# Side-chain changes in a minibinder against ClpS

The target was the ATP-dependent Clp protease adapter protein ClpS.

Target sequence: MHRDLHMMSDRSEDDGDTSILTATKPKTKRPPLYKVLLLNDDFTPMEFVVHVLERFFGLNHAQAFEIMLTVHKKGVAVVGVFSHEIAETKVAQVMDFARRHQHPLQCTMEKEE

Starting minibinder, 73 residues: PNFPPPSRRRMREAREDFRRLLRRNPEPTGREARRFAERLADFAEDDLLYALLPAGVGFRMGRMLLRILRELQ

Folding the sequences together gives this model.
Amino acid sequence: MHRDLHMMSDRSEDDGDTSILTATKPKTKRPPLYKVLLLNDDFTPMEFVVHVLERFFGLNHAQAFEIMLTVHKKGVAVVGVFSHEIAETKVAQVMDFARRHQHPLQCTMEKEE
Amino acid sequence: PNFPPPSRRRMREAREDFRRLLRRNPEPTGREARRFAERLADFAEDDLLYALLPAGVGFRMGRMLLRILRELQ
Repeated sequence: MHRDLHMMSDRSEDDGDTSILTATKPKTKRPPLYKVLLLNDDFTPMEFVVHVLERFFGLNHAQAFEIMLTVHKKGVAVVGVFSHEIAETKVAQVMDFARRHQHPLQCTMEKEE
Repeated sequence: PNFPPPSRRRMREAREDFRRLLRRNPEPTGREARRFAERLADFAEDDLLYALLPAGVGFRMGRMLLRILRELQ
């Protein structure tokens, strides 16, 4: 029913050192977050996109259908926002799965600003 | 106009008709797609796509069908 995309917008540029975290200096910089994006193409079946969203992003069917419609109507949709490592893993999982099923579905990521 | 949700029977008929369309021509022309869409002009856009999901509608065909529906409605 409601689309529950986790969005975090944190522009703090305080460049704290990890070794400082064990000392007295404050940690004020948050790690950057990355949007994971699905892109439209002419040939990937819509049901496949719904399945990808359910399987790799834990969305229920209604949520996945709505995001698939966004890809269809707008050409691109944000599927979720994650740490760098998790976003990379999600992109790789989706791309590998799509190619294994011989679909040209494109998934990418970009830094959230 | 308002388009109430289609019945399960109507959705099933739409899917069957779509499968027949694709069996005749895997890449339907605009004219073929229009003839198909005319029988379903009472569907809201999202309901049509939802009904056709199990029949493997792709993004190109989906765009064509929605463009046609907008012209008919």

Nothing here was measured experimentally; all structures and binding effects were computational predictions.

1. P54N replaced a proline in the binder's third helix. The starting design had no reliable placement on ClpS, so the proline's contacts were unknown. The thing to know about P54N is that it weakened the predicted interaction. The mutant could not be placed reliably either, leaving the loss unexplained, and the starting design remained the baseline.

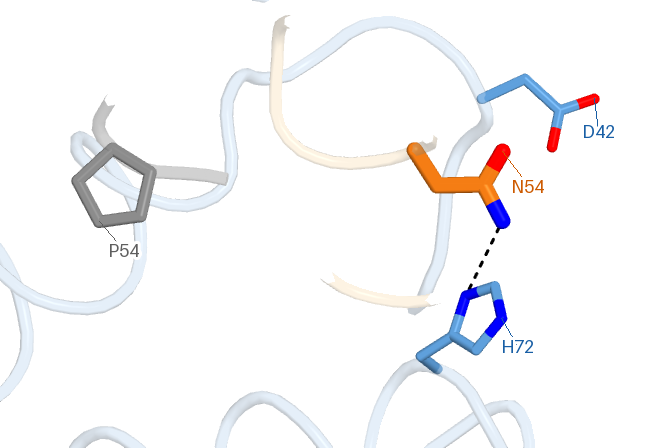
P54N near target D42 and H72, with the old binder laid onto the new pose, the old side chain in gray, the new one in orange and target residues in blue. In every panel, a dashed line is a polar contact in that particular model; only those that persist from model to model count as bonds in the text.

2. V57L+R60M+R63I enlarged a binder loop residue and made two arginines in helix 4 hydrophobic. None of the three had known partners on the target. On the matter of this trio, predicted binding suffered. The binding geometry stayed uncertain, and no single change could be blamed.

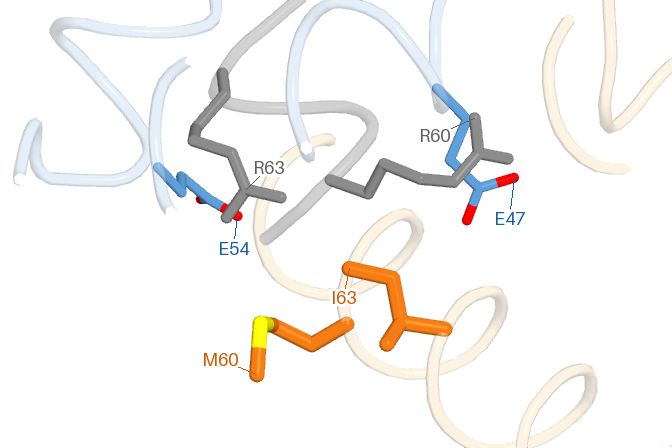
R63I and R60M with target E47 and E54, the old binder laid onto the new pose.

3. L49E put a negative charge in the binder's third helix, replacing a leucine whose contacts were unresolved. With L49E in place, the binder appeared to underperform the baseline in the predictions. Glutamate is generally a poor substitute where leucine is buried, but there was no dependable model of the complex to support that explanation.

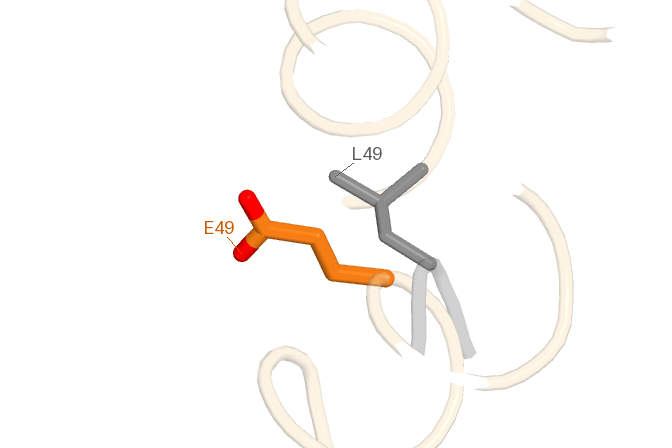
L49E, with the old binder laid onto the new pose and no target residue close enough to draw.

4. V57F+R60P+R63N put an aromatic ring in the binder's loop, with proline and asparagine in helix 4, at positions that still had no assignable contacts. Carrying these changes, the binder formed a weaker modelled interaction than the baseline did. Its position remained doubtful. Proline cannot donate a backbone hydrogen bond, which may have mattered, but R60P was not tested alone.

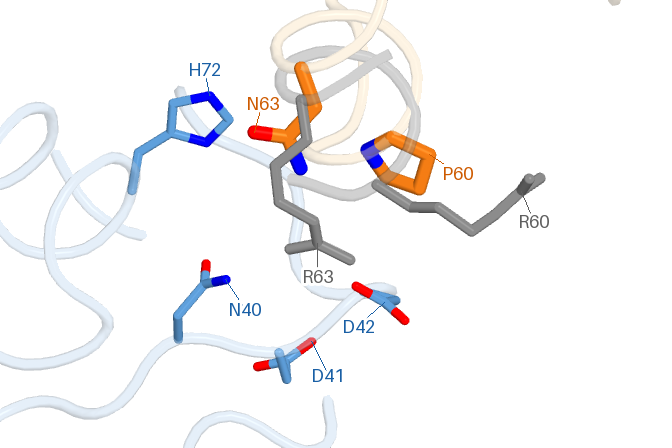
R63N and R60P with target N40, D41, D42 and H72.

5. P54K exchanged the binder's helix 3 proline, its partners still unknown, for a flexible, positively charged lysine. In silico, the mutant's affinity declined relative to the baseline. As with asparagine at this position, no trustworthy arrangement of the two proteins emerged to explain why.

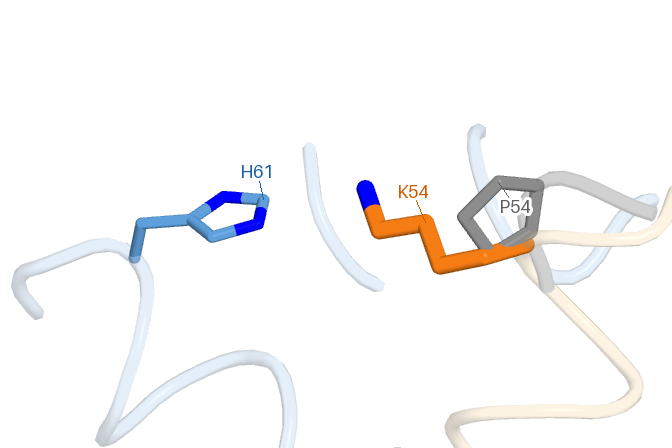
P54K with target H61, the old binder laid onto the new pose.

6. L53R+F59M+R60Q added a charge to the binder's third helix and removed a ring and a charge from the fourth. What the old residues touched was uncertain. With these changes, the binder was expected to bind less tightly. It also lacked a convincing placement, so the cause stayed open and the starting design was retained.

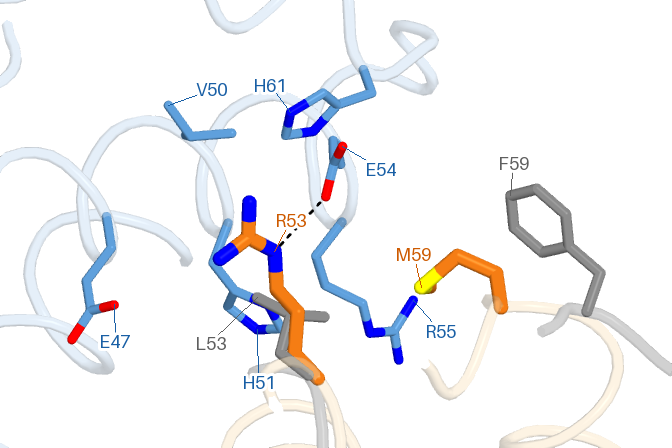
F59M and L53R with target E47, V50, H51, E54, R55 and H61, the old binder laid onto the new pose.

7. G30D replaced a glycine with no established contacts in the binder's second helix. The thing to know about G30D is that it strengthened the predicted interaction, making this mutant the baseline. The binder could now be placed on ClpS, yet D30 made no consistent contact with it. The benefit may have been indirect: glycine is very flexible, and replacing it can steady a helix.

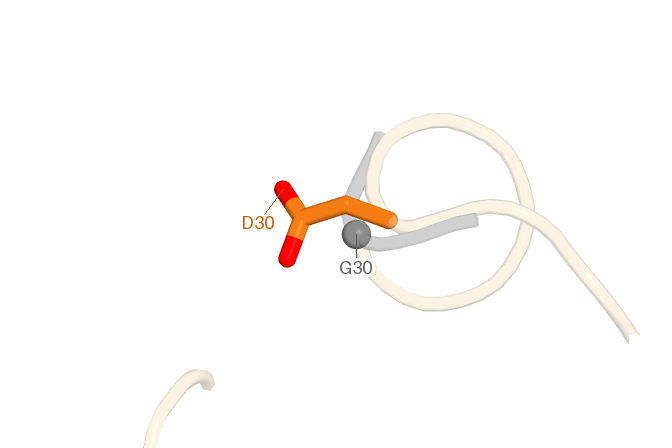
G30D, with no target residue close enough to draw.

8. G58T added a side chain in the binder loop between helices 3 and 4, where glycine only grazed target T44, P45 and M46. Here, predicted binding improved greatly, and the change was carried forward with G30D. T58 packed against target F43 and T44, while its neighbor F59 gained a backbone-to-backbone hydrogen bond with target T44. A compact side chain probably both filled space and helped hold the loop in a shape suited to backbone pairing.

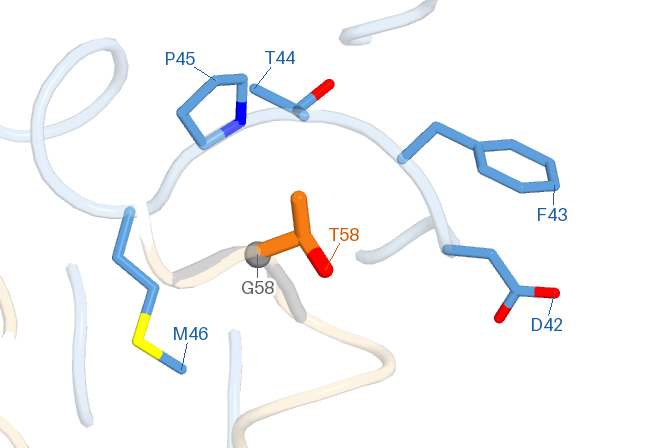
G58T with target D42, F43, T44, P45 and M46.

9. F43M changed the binder's own F43, a loop residue with no lasting target contact. With F43M in place, the binder appeared to roughly match the baseline in predicted affinity, and the change was not kept. M43 did not engage the target either. Elsewhere, binder L66 gained packing against target H72 and binder L53 lost it against target V50, shifts that may have been minor or cancelled out.

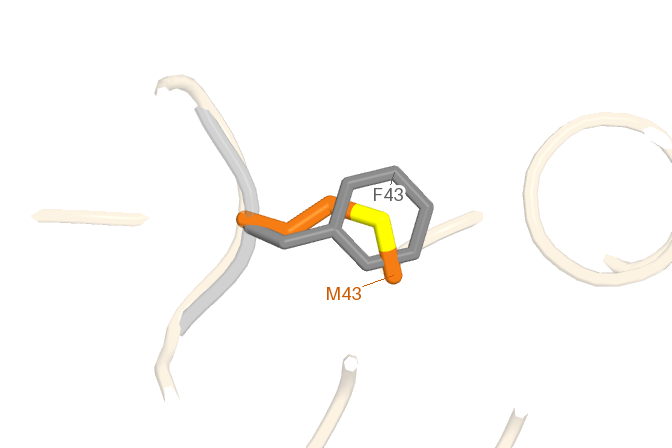
Binder F43M, with no target residue near enough to show.

10. L40Y+F43M+L66R altered the binder's second helix, a loop and the fourth helix. L40 and F43 had no regular target partners, and L66 only brushed target H72. Carrying all three changes, the binder formed a stronger predicted interaction and became the baseline. Y40 and M43 made no stable target contacts, but R66 lay against target H72 and K73, despite sharing the lysine's positive charge. Binder E45 gained a hydrogen bond to target H72, while binder L53 and R63 lost packing against target V50 and H72, respectively. A better fit around H72 may have helped, though no one change could take the credit.

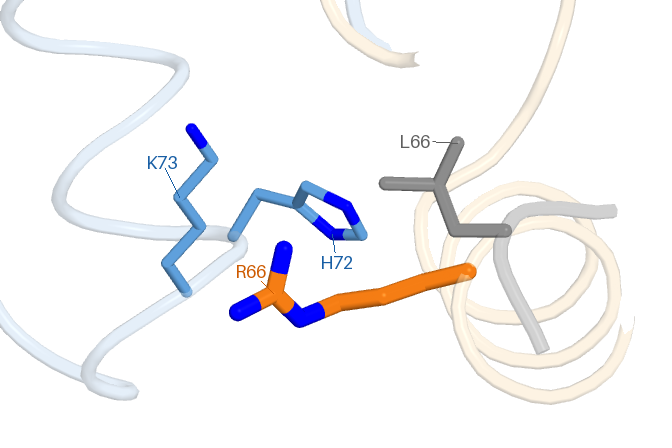
L66R with target H72 and K73.

11. T58N replaced the binder loop threonine that rested on target F43 and T44. In silico, this mutant's affinity was about on par with the baseline, so threonine stayed. N58 kept the packing against target F43 but not T44. This suggested that the side-chain contact with T44 was dispensable, and that another small polar residue reaching F43 could do the job.

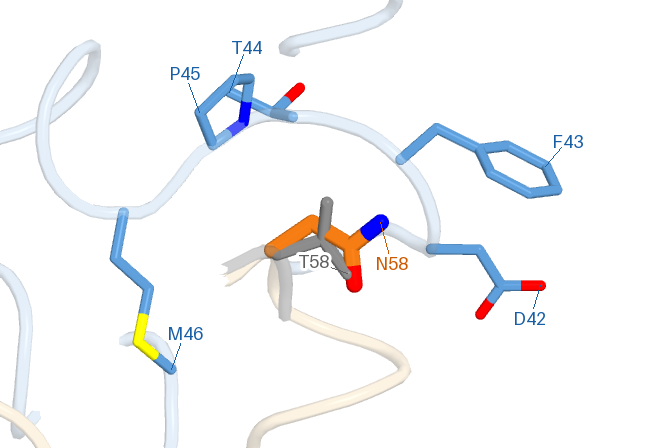
T58N with target D42, F43, T44, P45 and M46.

12. F3R+M43F+G62V changed two binder loop residues without persistent target contacts, plus a helix 4 glycine that lightly touched target M46 and H72. With these changes, the binder was expected to bind far less tightly. V62 now pressed against M46 and H72, and binder T58 and R66 gained hydrogen bonds to the target's D42 backbone and H72, respectively. However, binder E45 lost its hydrogen bond to H72, binder D46 left target L69, and binder Y50 left target H61. Valine may have acted as a wedge that lifted helix 3, although its effect was not separated from the other changes.

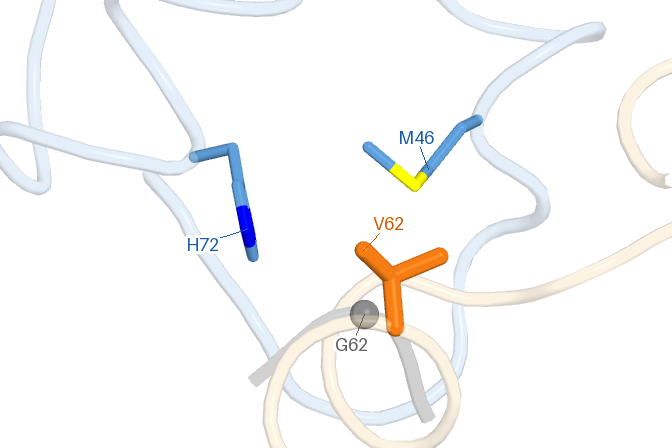
G62V with target M46 and H72.

13. F59S removed a ring from the binder's fourth helix. F59 had nestled among target N40, T44, M46, V49, M68, V71 and H72, with its backbone hydrogen-bonded to that of T44. The thing to know about F59S is that it severely weakened the computed interaction. S59 formed hydrogen bonds to target N40 and H72, but the ring's packing was gone. Binder T58 also lost its packing on target T44, and binder E45 and R63 lost their hydrogen bonds to target H72 and the D41 backbone. The new polar contacts apparently could not make up for emptying a largely hydrophobic pocket.

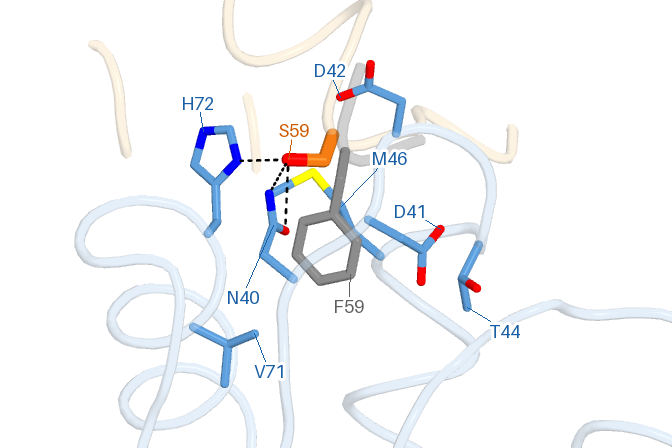
F59S with target N40, D41, D42, T44, M46, V71 and H72.

14. P54Y put tyrosine in the binder's third helix, where proline made only glancing contact with target E47. On the matter of P54Y, predicted binding was essentially unaffected, and proline was retained. Y54 packed against E47, binder Y50 gained a hydrogen bond to target H61, and binder L53 regained contact with target V50. The contacts did not explain why these additions brought no benefit.

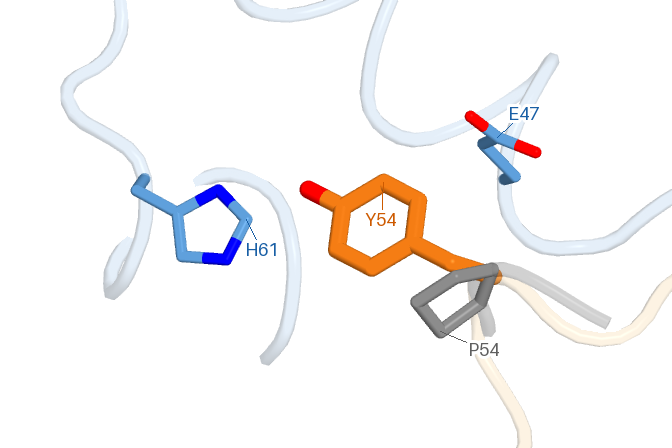
P54Y with target E47 and H61.

15. R66D reversed the charge of the binder's helix 4 arginine, which lay against target H72 and the positively charged K73. With R66D in place, the binder appeared to match the baseline in modelled affinity, so arginine stayed. D66 hydrogen-bonded to target H72 and binder R63 packed against that histidine, while binder E45 lost its bond to it. Relief of charge repulsion and the new contacts may have offset the losses, or this position may simply have been tolerant.

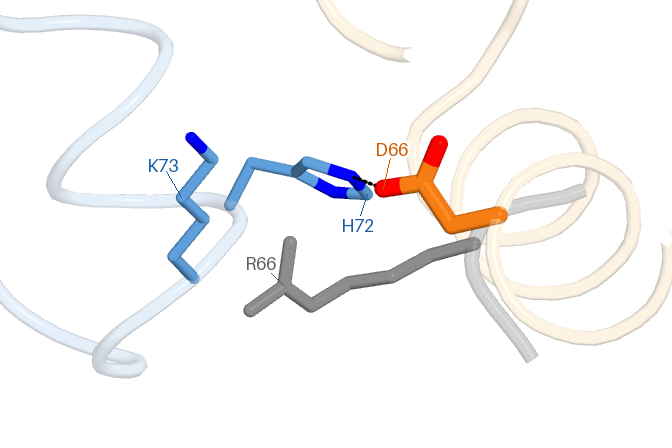
R66D with target H72 and K73.

16. T58W put a bulky tryptophan in the binder loop, replacing the threonine that contacted target F43 and T44. Carrying T58W, the binder formed a much weaker predicted interaction than the baseline did. W58 packed only against target F43, but so had the tolerated asparagine, which made size the likelier problem. Binder F59 traded contact with target N40 for D42, and binder R60 gained a salt bridge to target D42 and packing on target F43. Binder E45 lost its bond to target H72, and binder R66 no longer held its charge near target K73. Together, these shifts suggested that tryptophan had nudged the binder, including F59, into a poorer fit.

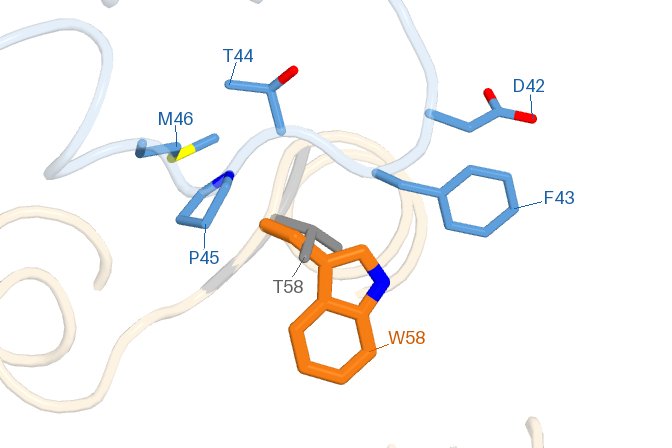
T58W with target D42, F43, T44, P45 and M46.

17. L53P+F59Y+R60D changed three interface residues of the binder. L53 in helix 3 lay against target M46, E47 and F65. In helix 4, F59 filled the hydrophobic pocket, and R60 both packed against target D42 and paired with its backbone. With these changes, the binder was expected to bind much less tightly, and it could no longer be placed with confidence. Proline may have distorted the helix, tyrosine's hydroxyl may have suited the pocket poorly, or aspartate may have repelled target D42. This mutant could not distinguish among them.

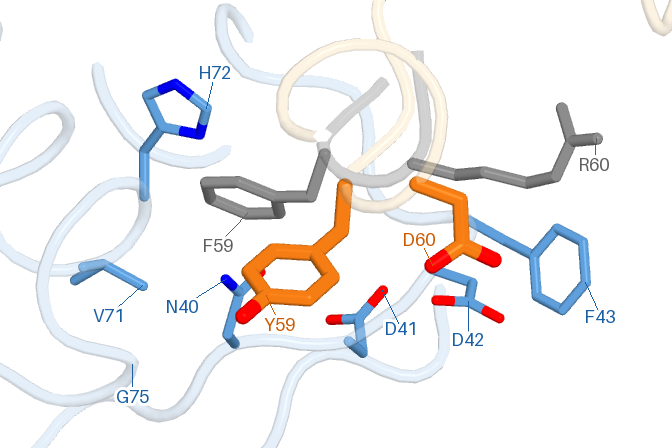
F59Y and R60D with target N40, D41, D42, F43, V71, H72 and G75, the mutant laid onto the earlier design's pose.

The best design overall was mutant 10, carrying G30D+L40Y+F43M+G58T+L66R relative to the start. It was predicted to bind far better than the starting design, through a confidently modelled interface.

Final sequence: PNFPPPSRRRMREAREDFRRLLRRNPEPTDREARRFAERYADMAEDDLLYALLPAGVTFRMGRMLRRILRELQ

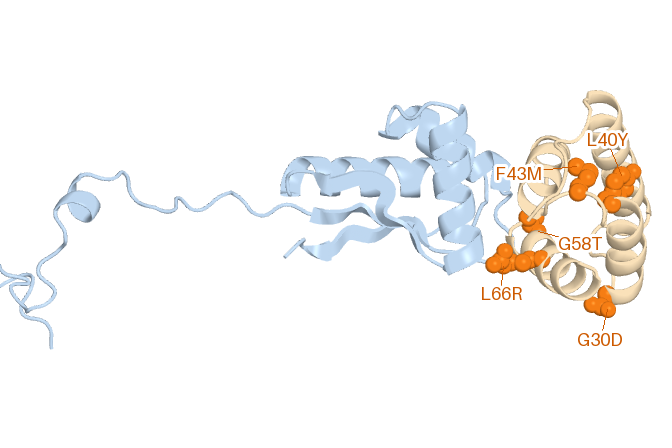
The whole final complex, with the target in pale blue, the binder in pale orange and side chains that differ from the start as orange spheres.

Against ClpS, the predictions favored phenylalanine at binder position 59, filling the pocket lined by target M46, V49, M68 and V71. Around that anchor, binder V57, F59 and R60 paired their backbones with target M46, T44 and D42, respectively. Binder R63 added a salt bridge to target D42 and a hydrogen bond to the D41 backbone. Position 58 did best with a compact side chain, threonine or asparagine, against target F43.

The favored design also used helix 3 as a second binding surface. Its hydrophobic and aromatic L49, Y50 and L53 covered target M46, H61 and F65, while its acidic E45 and D46 met target H72 and K73, although the E45 bond could be lost without a net penalty. Position 66 accepted arginine or aspartate, and position 54 proline or tyrosine. Away from the interface, aspartate was preferred to glycine at position 30.

The predictions argued against serine at 59 and against either glycine or tryptophan at 58. Added bulk at 62, proline at 53, tyrosine at 59 and aspartate at 60 were also suspect, though each was seen only in combination. Extra contacts alone did not guarantee better predicted binding: the models favored a filled pocket, with neighboring residues sized to let the two backbones meet.